The target, a bacterial DUF4258 domain-containing protein (possibly one domain of it): MRKYVLSSHAKTVITERSIKTEWLEQVFAKPDKLDADPDDPDLKHAFGRIAEHGNRVLRVVYNDSVRPIMIVTVYFDRGMRNKP

The starting nanobody, numbered sequentially rather than by an antibody scheme: QVQLVESGGGLVQAGGSLRLSCAASGSISDYNSMGWYRQAPGKERELVAAIYSGGTTKYADSVKGRFTISRDNAKNTVYLQMNSLKPEDTAVYYCNFRPLIFTPDGIPTGDYWGKGTPVTVSS

The site combined a strand surface (Leu43, Asn63, Met70, Val72, Thr73), an acidic loop (Asp39, Asp40, Pro41, Asp42), Ser7 and Ser8, and the helical residues His9 and Arg17. In the starting model, the binder's CDR1 lay over the strands and serines, CDR2 met the acidic loop, and CDR3 reached His9, Thr73 and Arg17.

All structures and verdicts here came from computation, not from measurements of binding. Each step was compared with the parent, meaning the best design up to that point.

## Step 1: positions 104 and 105

Alanine went in place of Pro104 and asparagine in place of Asp105 in CDR3. The proline had rested against the target's Arg17, while the aspartate only grazed Arg17, Tyr75 and Arg78. The ranking was essentially unchanged, so the parent stayed. Ala104 brushed the target's Arg17 and Phe76, and Asn105 hydrogen-bonded to Arg78, perhaps offsetting the lost packing.

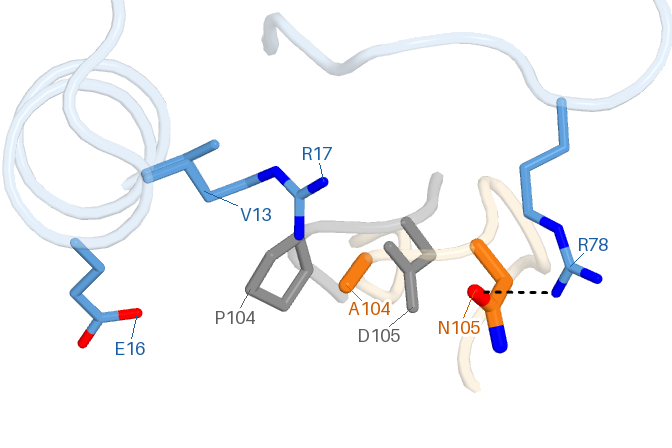
Alanine in place of Pro104 and asparagine in place of Asp105 near the target's Val13, Glu16, Arg17 and Arg78, with old side chains gray, new ones orange and target residues blue. In every panel, a dashed line is a polar contact in that particular model; the discussion ignores those that don't recur across predictions.

## Step 2: position 109

The mutation was serine in place of Thr109, a CDR3 residue with no lasting target contact. The predicted effect was neutral, and it was not kept. Ser109 also stayed clear, so the missing methyl group probably mattered little. Elsewhere, the binder's Gly55 backbone gained a hydrogen bond to Asp42, while its Tyr31 lost one to Asp40.

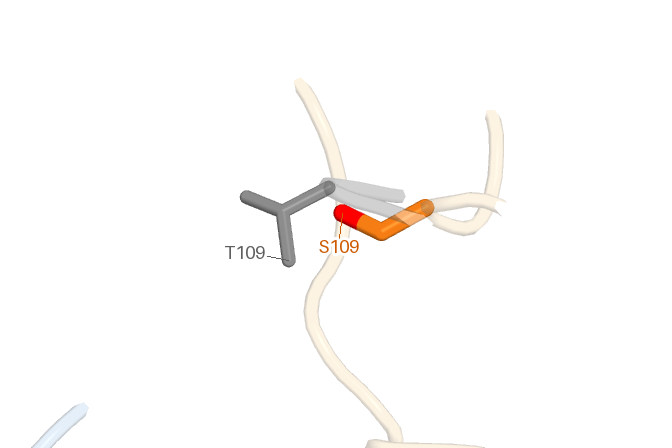
Serine in place of Thr109, with no target residue close enough to draw.

## Step 3: position 104

Glutamate was tried in place of Pro104, which lay against the target's Arg17. It came out level with the parent and was set aside. Glu104 still packed there, and the backbone of the binder's Phe102 gained a hydrogen bond to that arginine. Opposite charges brought no evident advantage, possibly because water competes well for exposed charged groups.

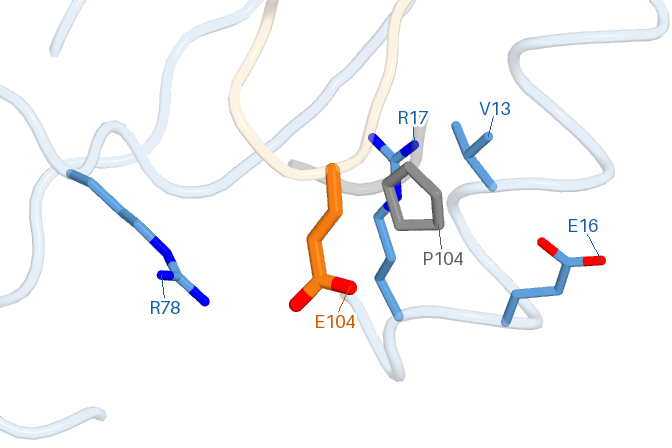
Glutamate in place of Pro104, near the target's Val13, Glu16, Arg17 and Arg78.

## Step 4: position 101

This step put tyrosine in place of Ile101, which leaned on the target's His9. The modelled interface held steady, and the parent was retained. Tyr101 packed on His9 too. The binder's Phe102 exchanged its backbone hydrogen bond to His9 for one to Arg17 and added packing on Tyr75, apparently an even trade.

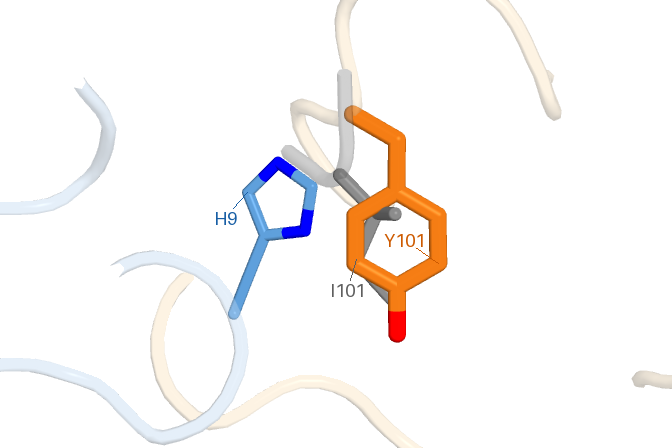
Tyrosine in place of Ile101, beside the target's His9.

## Step 5: positions 52 and 98

Tryptophan went in place of Tyr52 in CDR2, and glutamine in place of Arg98 in CDR3. The tyrosine had covered the target's Asp39, Asp40 and Pro41 and hydrogen-bonded to the Asp39 backbone; the arginine had no regular partner on the target. The pair ranked lower and was dropped. The complex could not be placed reliably. A bulkier ring may have fitted the acidic loop poorly, but either mutation could have been responsible.

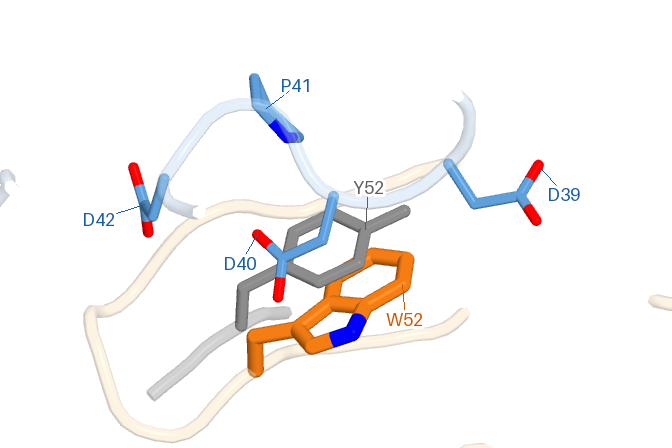
Tryptophan in place of Tyr52, with the target's Asp39, Asp40, Pro41 and Asp42.

## Step 6: positions 31 and 107

Histidine was put in place of Tyr31 in CDR1, and tyrosine in place of Ile107 in CDR3. Tyr31 had hydrogen-bonded to the target's Asp40 and packed on Leu43, Asn63 and Val72, whereas Ile107 made no consistent contact. The modelled interface improved greatly, and this design became the parent.

His31 hydrogen-bonded to the target's Asn63 and packed against it and Met70, while Tyr107 just skimmed Arg81. CDR2 also gained hydrogen bonds, from Ser53 to the target's Asn63 and from the Gly55 and Thr56 backbones to Asp42. A smaller ring at 31 may have let CDR2 settle closer, although the two mutations' contributions could not be separated.

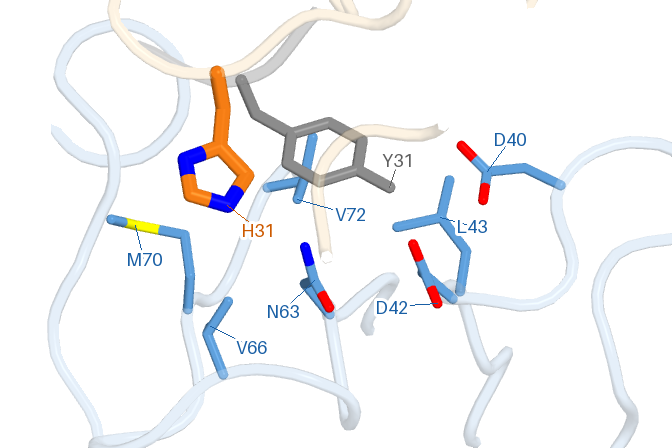
Histidine in place of Tyr31, among the target's Asp40, Leu43, Asn63, Met70 and Val72.

## Step 7: positions 30 and 52

The mutations were threonine in place of Asp30 and histidine in place of Tyr52. The aspartate had hydrogen-bonded to the side chain and backbone of the target's Ser8, and the tyrosine had packed on Asp40 and Pro41. The design fell far behind in the prediction and was discarded. Its binding mode was uncertain, and with CDR1 and CDR2 both altered, the cause was too.

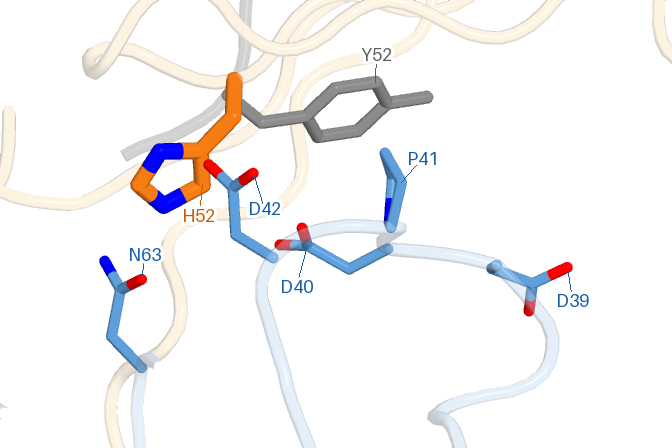
Histidine in place of Tyr52, near the target's Asp39 to Asp42 loop and Asn63.

## Step 8: position 53

Glutamine was tested in place of Ser53, the CDR2 residue hydrogen-bonded to the target's Asn63. The predicted effect was strongly negative, so serine stayed. No dependable pose emerged. Glutamine can also hydrogen-bond, but it was probably too long for the space between Asn63 and the acidic loop.

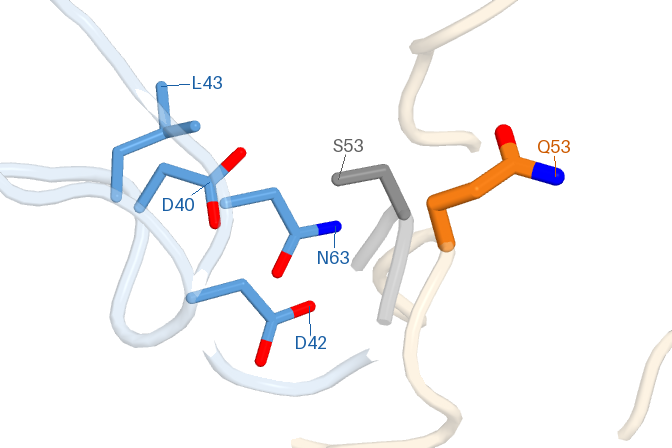
Glutamine in place of Ser53, near the target's Asp40, Asp42, Leu43 and Asn63.

## Step 9: positions 52 and 107

This step combined tryptophan in place of Tyr52, which sat on the target's Asp40 and Pro41, with histidine in place of Tyr107, which lightly touched Arg81. It ranked much lower and was not kept. The model gave no trustworthy arrangement. Tryptophan at 52 was shared with step 5, making it the likelier culprit, though it was not tested alone.

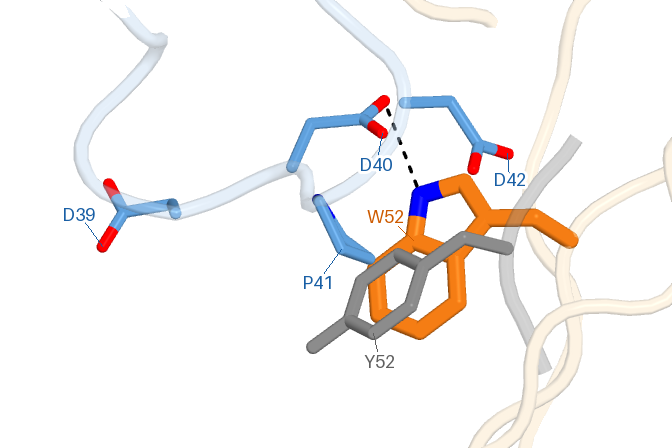
Tryptophan in place of Tyr52, beside the target's Asp39, Asp40, Pro41 and Asp42.

## Step 10: position 52

Asparagine alone went in place of Tyr52, whose ring lay on the target's Asp40 and Pro41. The modelled interface deteriorated sharply, leaving the parent in place. The binder's position became uncertain. Aromatic rings pack well against proline, and a short amide probably could not supply that surface.

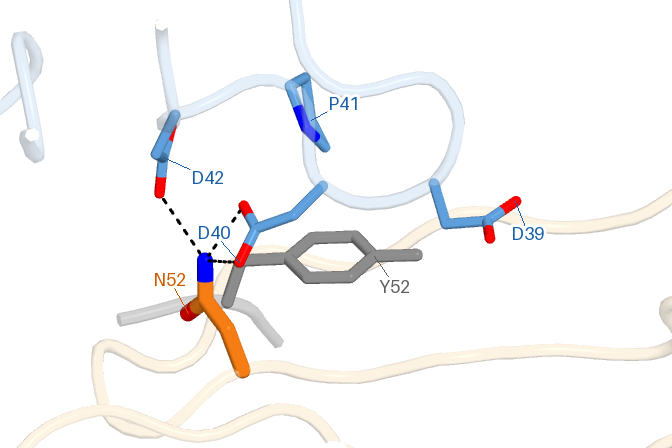
Asparagine in place of Tyr52, beside the target's Asp39, Asp40, Pro41 and Asp42.

## Step 11: position 52

Next came glycine in place of Tyr52, removing the side chain that covered the target's Asp40 and Pro41. This came out far behind in the prediction and was dropped, again without a credible pose. Taken together, the variants suggested that the loop needed a ring of tyrosine's particular size and shape.

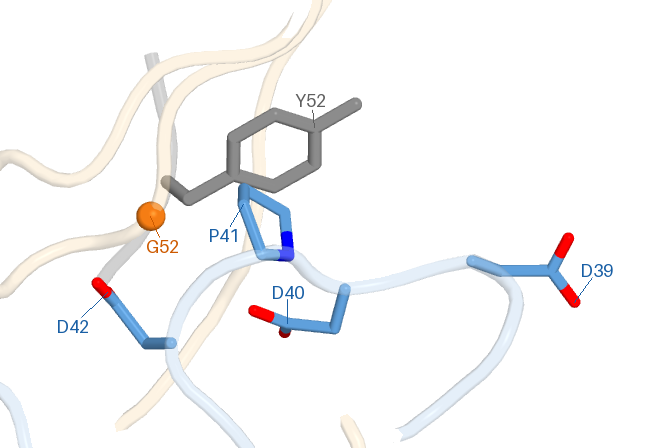
Glycine in place of Tyr52, beside the target's Asp39, Asp40, Pro41 and Asp42.

## Step 12: position 110

Aspartate was introduced in place of Gly110, late in CDR3 and without a stable target contact. The predicted effect was positive, and the mutation was carried forward. Asp110 had no stable contact either, so the contacts did not explain the gain. Replacing a flexible glycine might have steadied the loop.

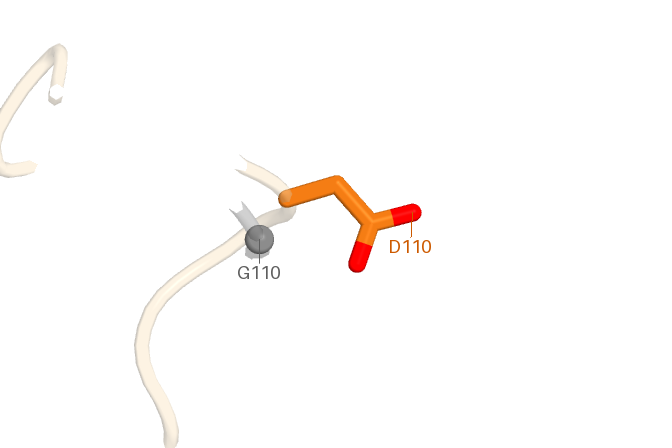
Aspartate in place of Gly110, with no target residue near enough to show.

## Step 13: position 102

Tryptophan went in place of Phe102, which packed on the target's Val72 and Thr73 and hydrogen-bonded through its backbone to His9. It ranked lower, and phenylalanine remained. Yet Trp102 kept those contacts and reached the target's Val61 and Tyr75, while the binder's Gly106 backbone gained a hydrogen bond to Tyr75. The larger ring may have strained the fit despite touching more.

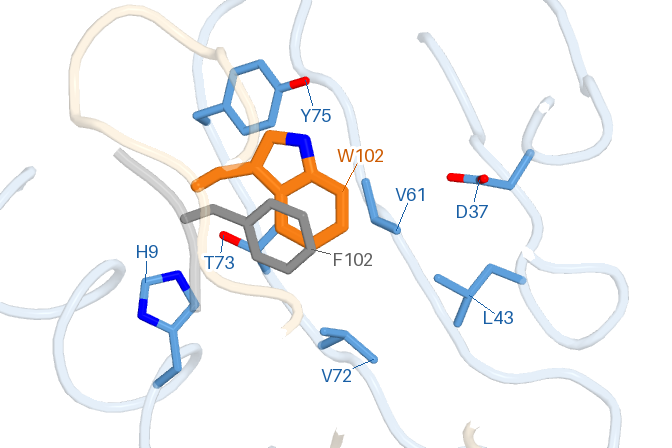
Tryptophan in place of Phe102, among the target's His9, Val61, Val72, Thr73 and Tyr75.

## Step 14: position 106

The mutation was methionine in place of Gly106, which only grazed the target's Tyr75. The modelled interface deteriorated markedly, and the parent stayed. Met106 likewise only grazed Tyr75. The binder's Ser53 gained hydrogen bonds to Asp40 and its Phe102 packed on Leu43, but Asp30 lost its bonds to Ser8 and His31 its bond to Asn63. A side chain here may have distorted a turn that relied on glycine, shifting the whole binder.

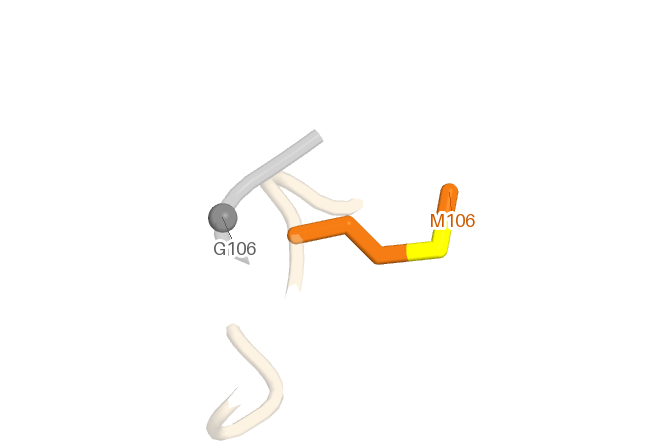
Methionine in place of Gly106, with the old binder overlaid on the new pose and no target residue close enough to draw.

## Step 15: position 103

Isoleucine was tried in place of Thr103, whose backbone hydrogen-bonded to the target's Arg17. The predicted effect was heavily negative, and it was not adopted. Ile103 lacked that bond and only brushed Tyr75. The binder's Phe102 lost its packing on Val72, although Leu100 reached Leu43 and Ser53 bonded to Asp40. Swapping a hydroxyl for hydrocarbon bulk probably rearranged CDR3.

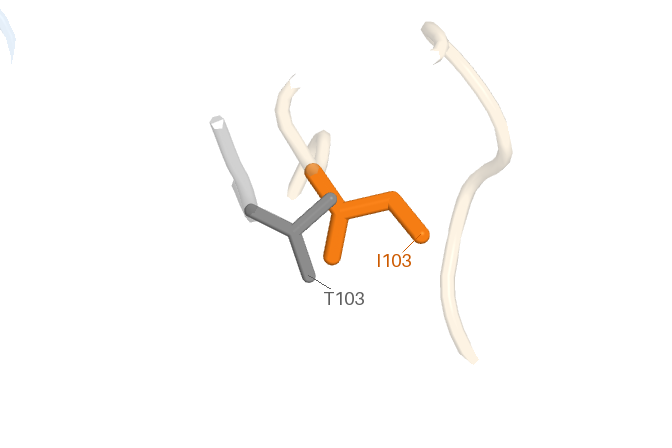
Isoleucine in place of Thr103, with no target residue within drawing range.

## Step 16: positions 31 and 107

Phenylalanine went in place of His31, and isoleucine returned in place of Tyr107. The histidine had hydrogen-bonded to the target's Asn63 and packed on it and Met70; Tyr107 had no persistent contact in this parent. The pair ranked far lower and was dropped. Phe31 retained only the Met70 packing, Ile107 stayed out of contact, and the binder's Ser53 gained a bond to Asp40. A larger, nonpolar ring may have suited Asn63 poorly, but the reversion could also have contributed.

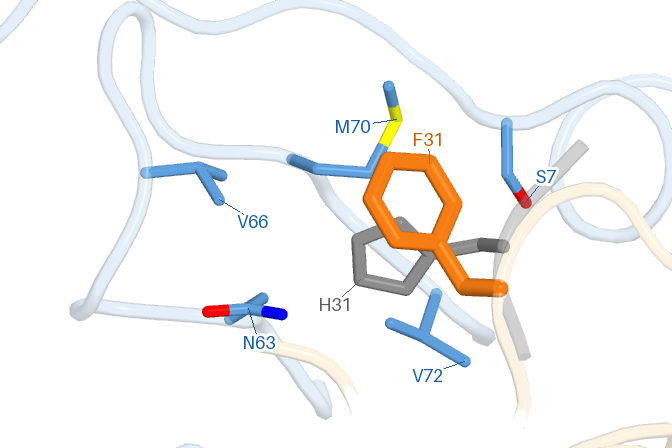
Phenylalanine in place of His31, near the target's Ser7, Asn63, Val66, Met70 and Val72.

## Step 17: positions 31 and 106

Here phenylalanine in place of His31 was paired with serine in place of Gly106. The histidine had contacted the target's Asn63 and Met70, and the glycine had skimmed Tyr75. The design finished well behind in the prediction and was discarded. Phe31 packed on the target's Ser7, Met70 and Val72, while Ser106 made no lasting contact. The binder's Ser53 switched from Asn63 to Asp40, Asp30 lost its bond to the Ser8 backbone, and Ile101 left His9. Either mutation could have caused this shift.

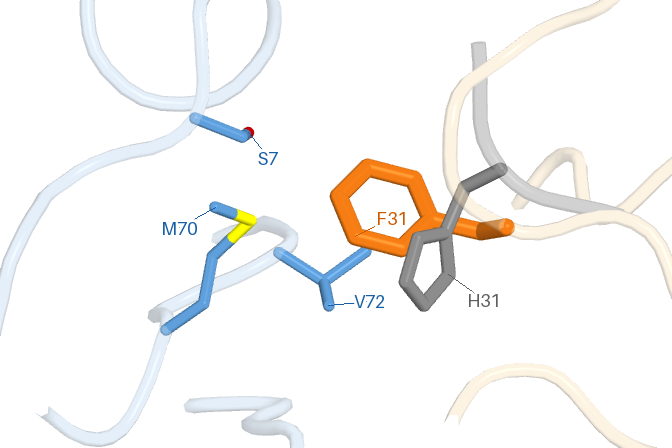
Phenylalanine in place of His31 near the target's Ser7, Met70 and Val72, with the old binder overlaid on the new pose.

## Step 18: position 108

Tyrosine was put in place of Pro108, a CDR3 residue with no sustained target contact. It came out ahead in the prediction and became the parent. Tyr108 made no sustained contact itself, but neighbouring Tyr107 now hydrogen-bonded to the target's Asp37, and Ser53 to Asp40. The binder's Asp30 lost its bonds to Ser8, and His31 its bond to Asn63.

Removing proline's backbone constraint may have let Tyr107 reach the target. The Ser53 bonds were a weaker explanation, having also appeared in designs that ranked lower.

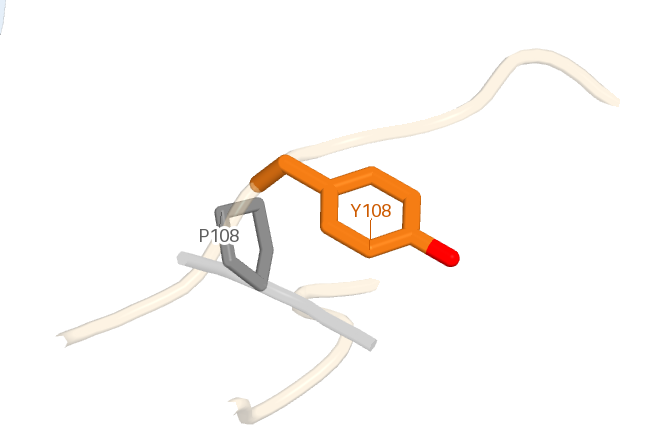
Tyrosine in place of Pro108, with no target residue close enough to appear.

## Step 19: position 55

Tyrosine went in place of Gly55, whose backbone hydrogen-bonded to the target's Asp42. The ranking hardly moved, and the parent was kept. Tyr55 preserved the bond, which needs no particular side chain, and its ring probably pointed away. The binder's Thr109 gained a hydrogen bond to Asp39 without evident benefit.

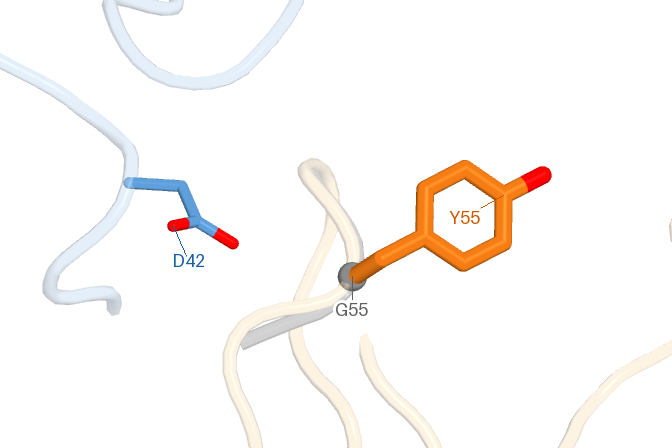
Tyrosine in place of Gly55, beside the target's Asp42.

## The resulting design

The best design overall came from step 18: QVQLVESGGGLVQAGGSLRLSCAASGSISDHNSMGWYRQAPGKERELVAAIYSGGTTKYADSVKGRFTISRDNAKNTVYLQMNSLKPEDTAVYYCNFRPLIFTPDGYYTDDYWGKGTPVTVSS

It carried histidine in place of Tyr31, tyrosine in place of Ile107, tyrosine in place of Pro108 and aspartate in place of Gly110. It ranked far higher than the start, with a confidently predicted interface.

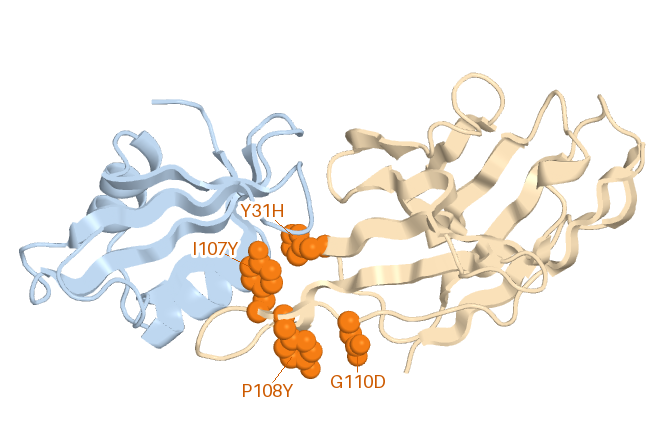
The final complex, with the target pale blue, the binder pale orange and side chains that differ from the start as orange spheres.

## What the predictions favored

At the target's acidic loop, the predictions favored tyrosine at binder position 52, lying on Asp40 and Pro41, and a small hydroxyl side chain at 53, bridging Asp40 and Asn63. The backbone of binder residues 54 to 56 and the Thr56 side chain hydrogen-bonded to Asp42.

Over the strands, they favored histidine at 31, which ended up packed on the target's Val72, so its compact size may have mattered more than its bond to Asn63. Phenylalanine suited 102, against His9, Val72 and Thr73. The binder's Tyr107 hydrogen-bonded to Asp37 and His45 and packed on His45, Val61 and Thr73, though its benefit was never isolated. Position 104 met Arg17 through its backbone and tolerated different side chains. Asp110 and Tyr108 seemed to help the binder indirectly.

The changes to avoid, by these predictions, were replacing Tyr52, enlarging Ser53 or Phe102, and putting isoleucine at 103 or methionine at 106. Phenylalanine at 31 and serine at 106 were also suspect, though seen only in paired mutations.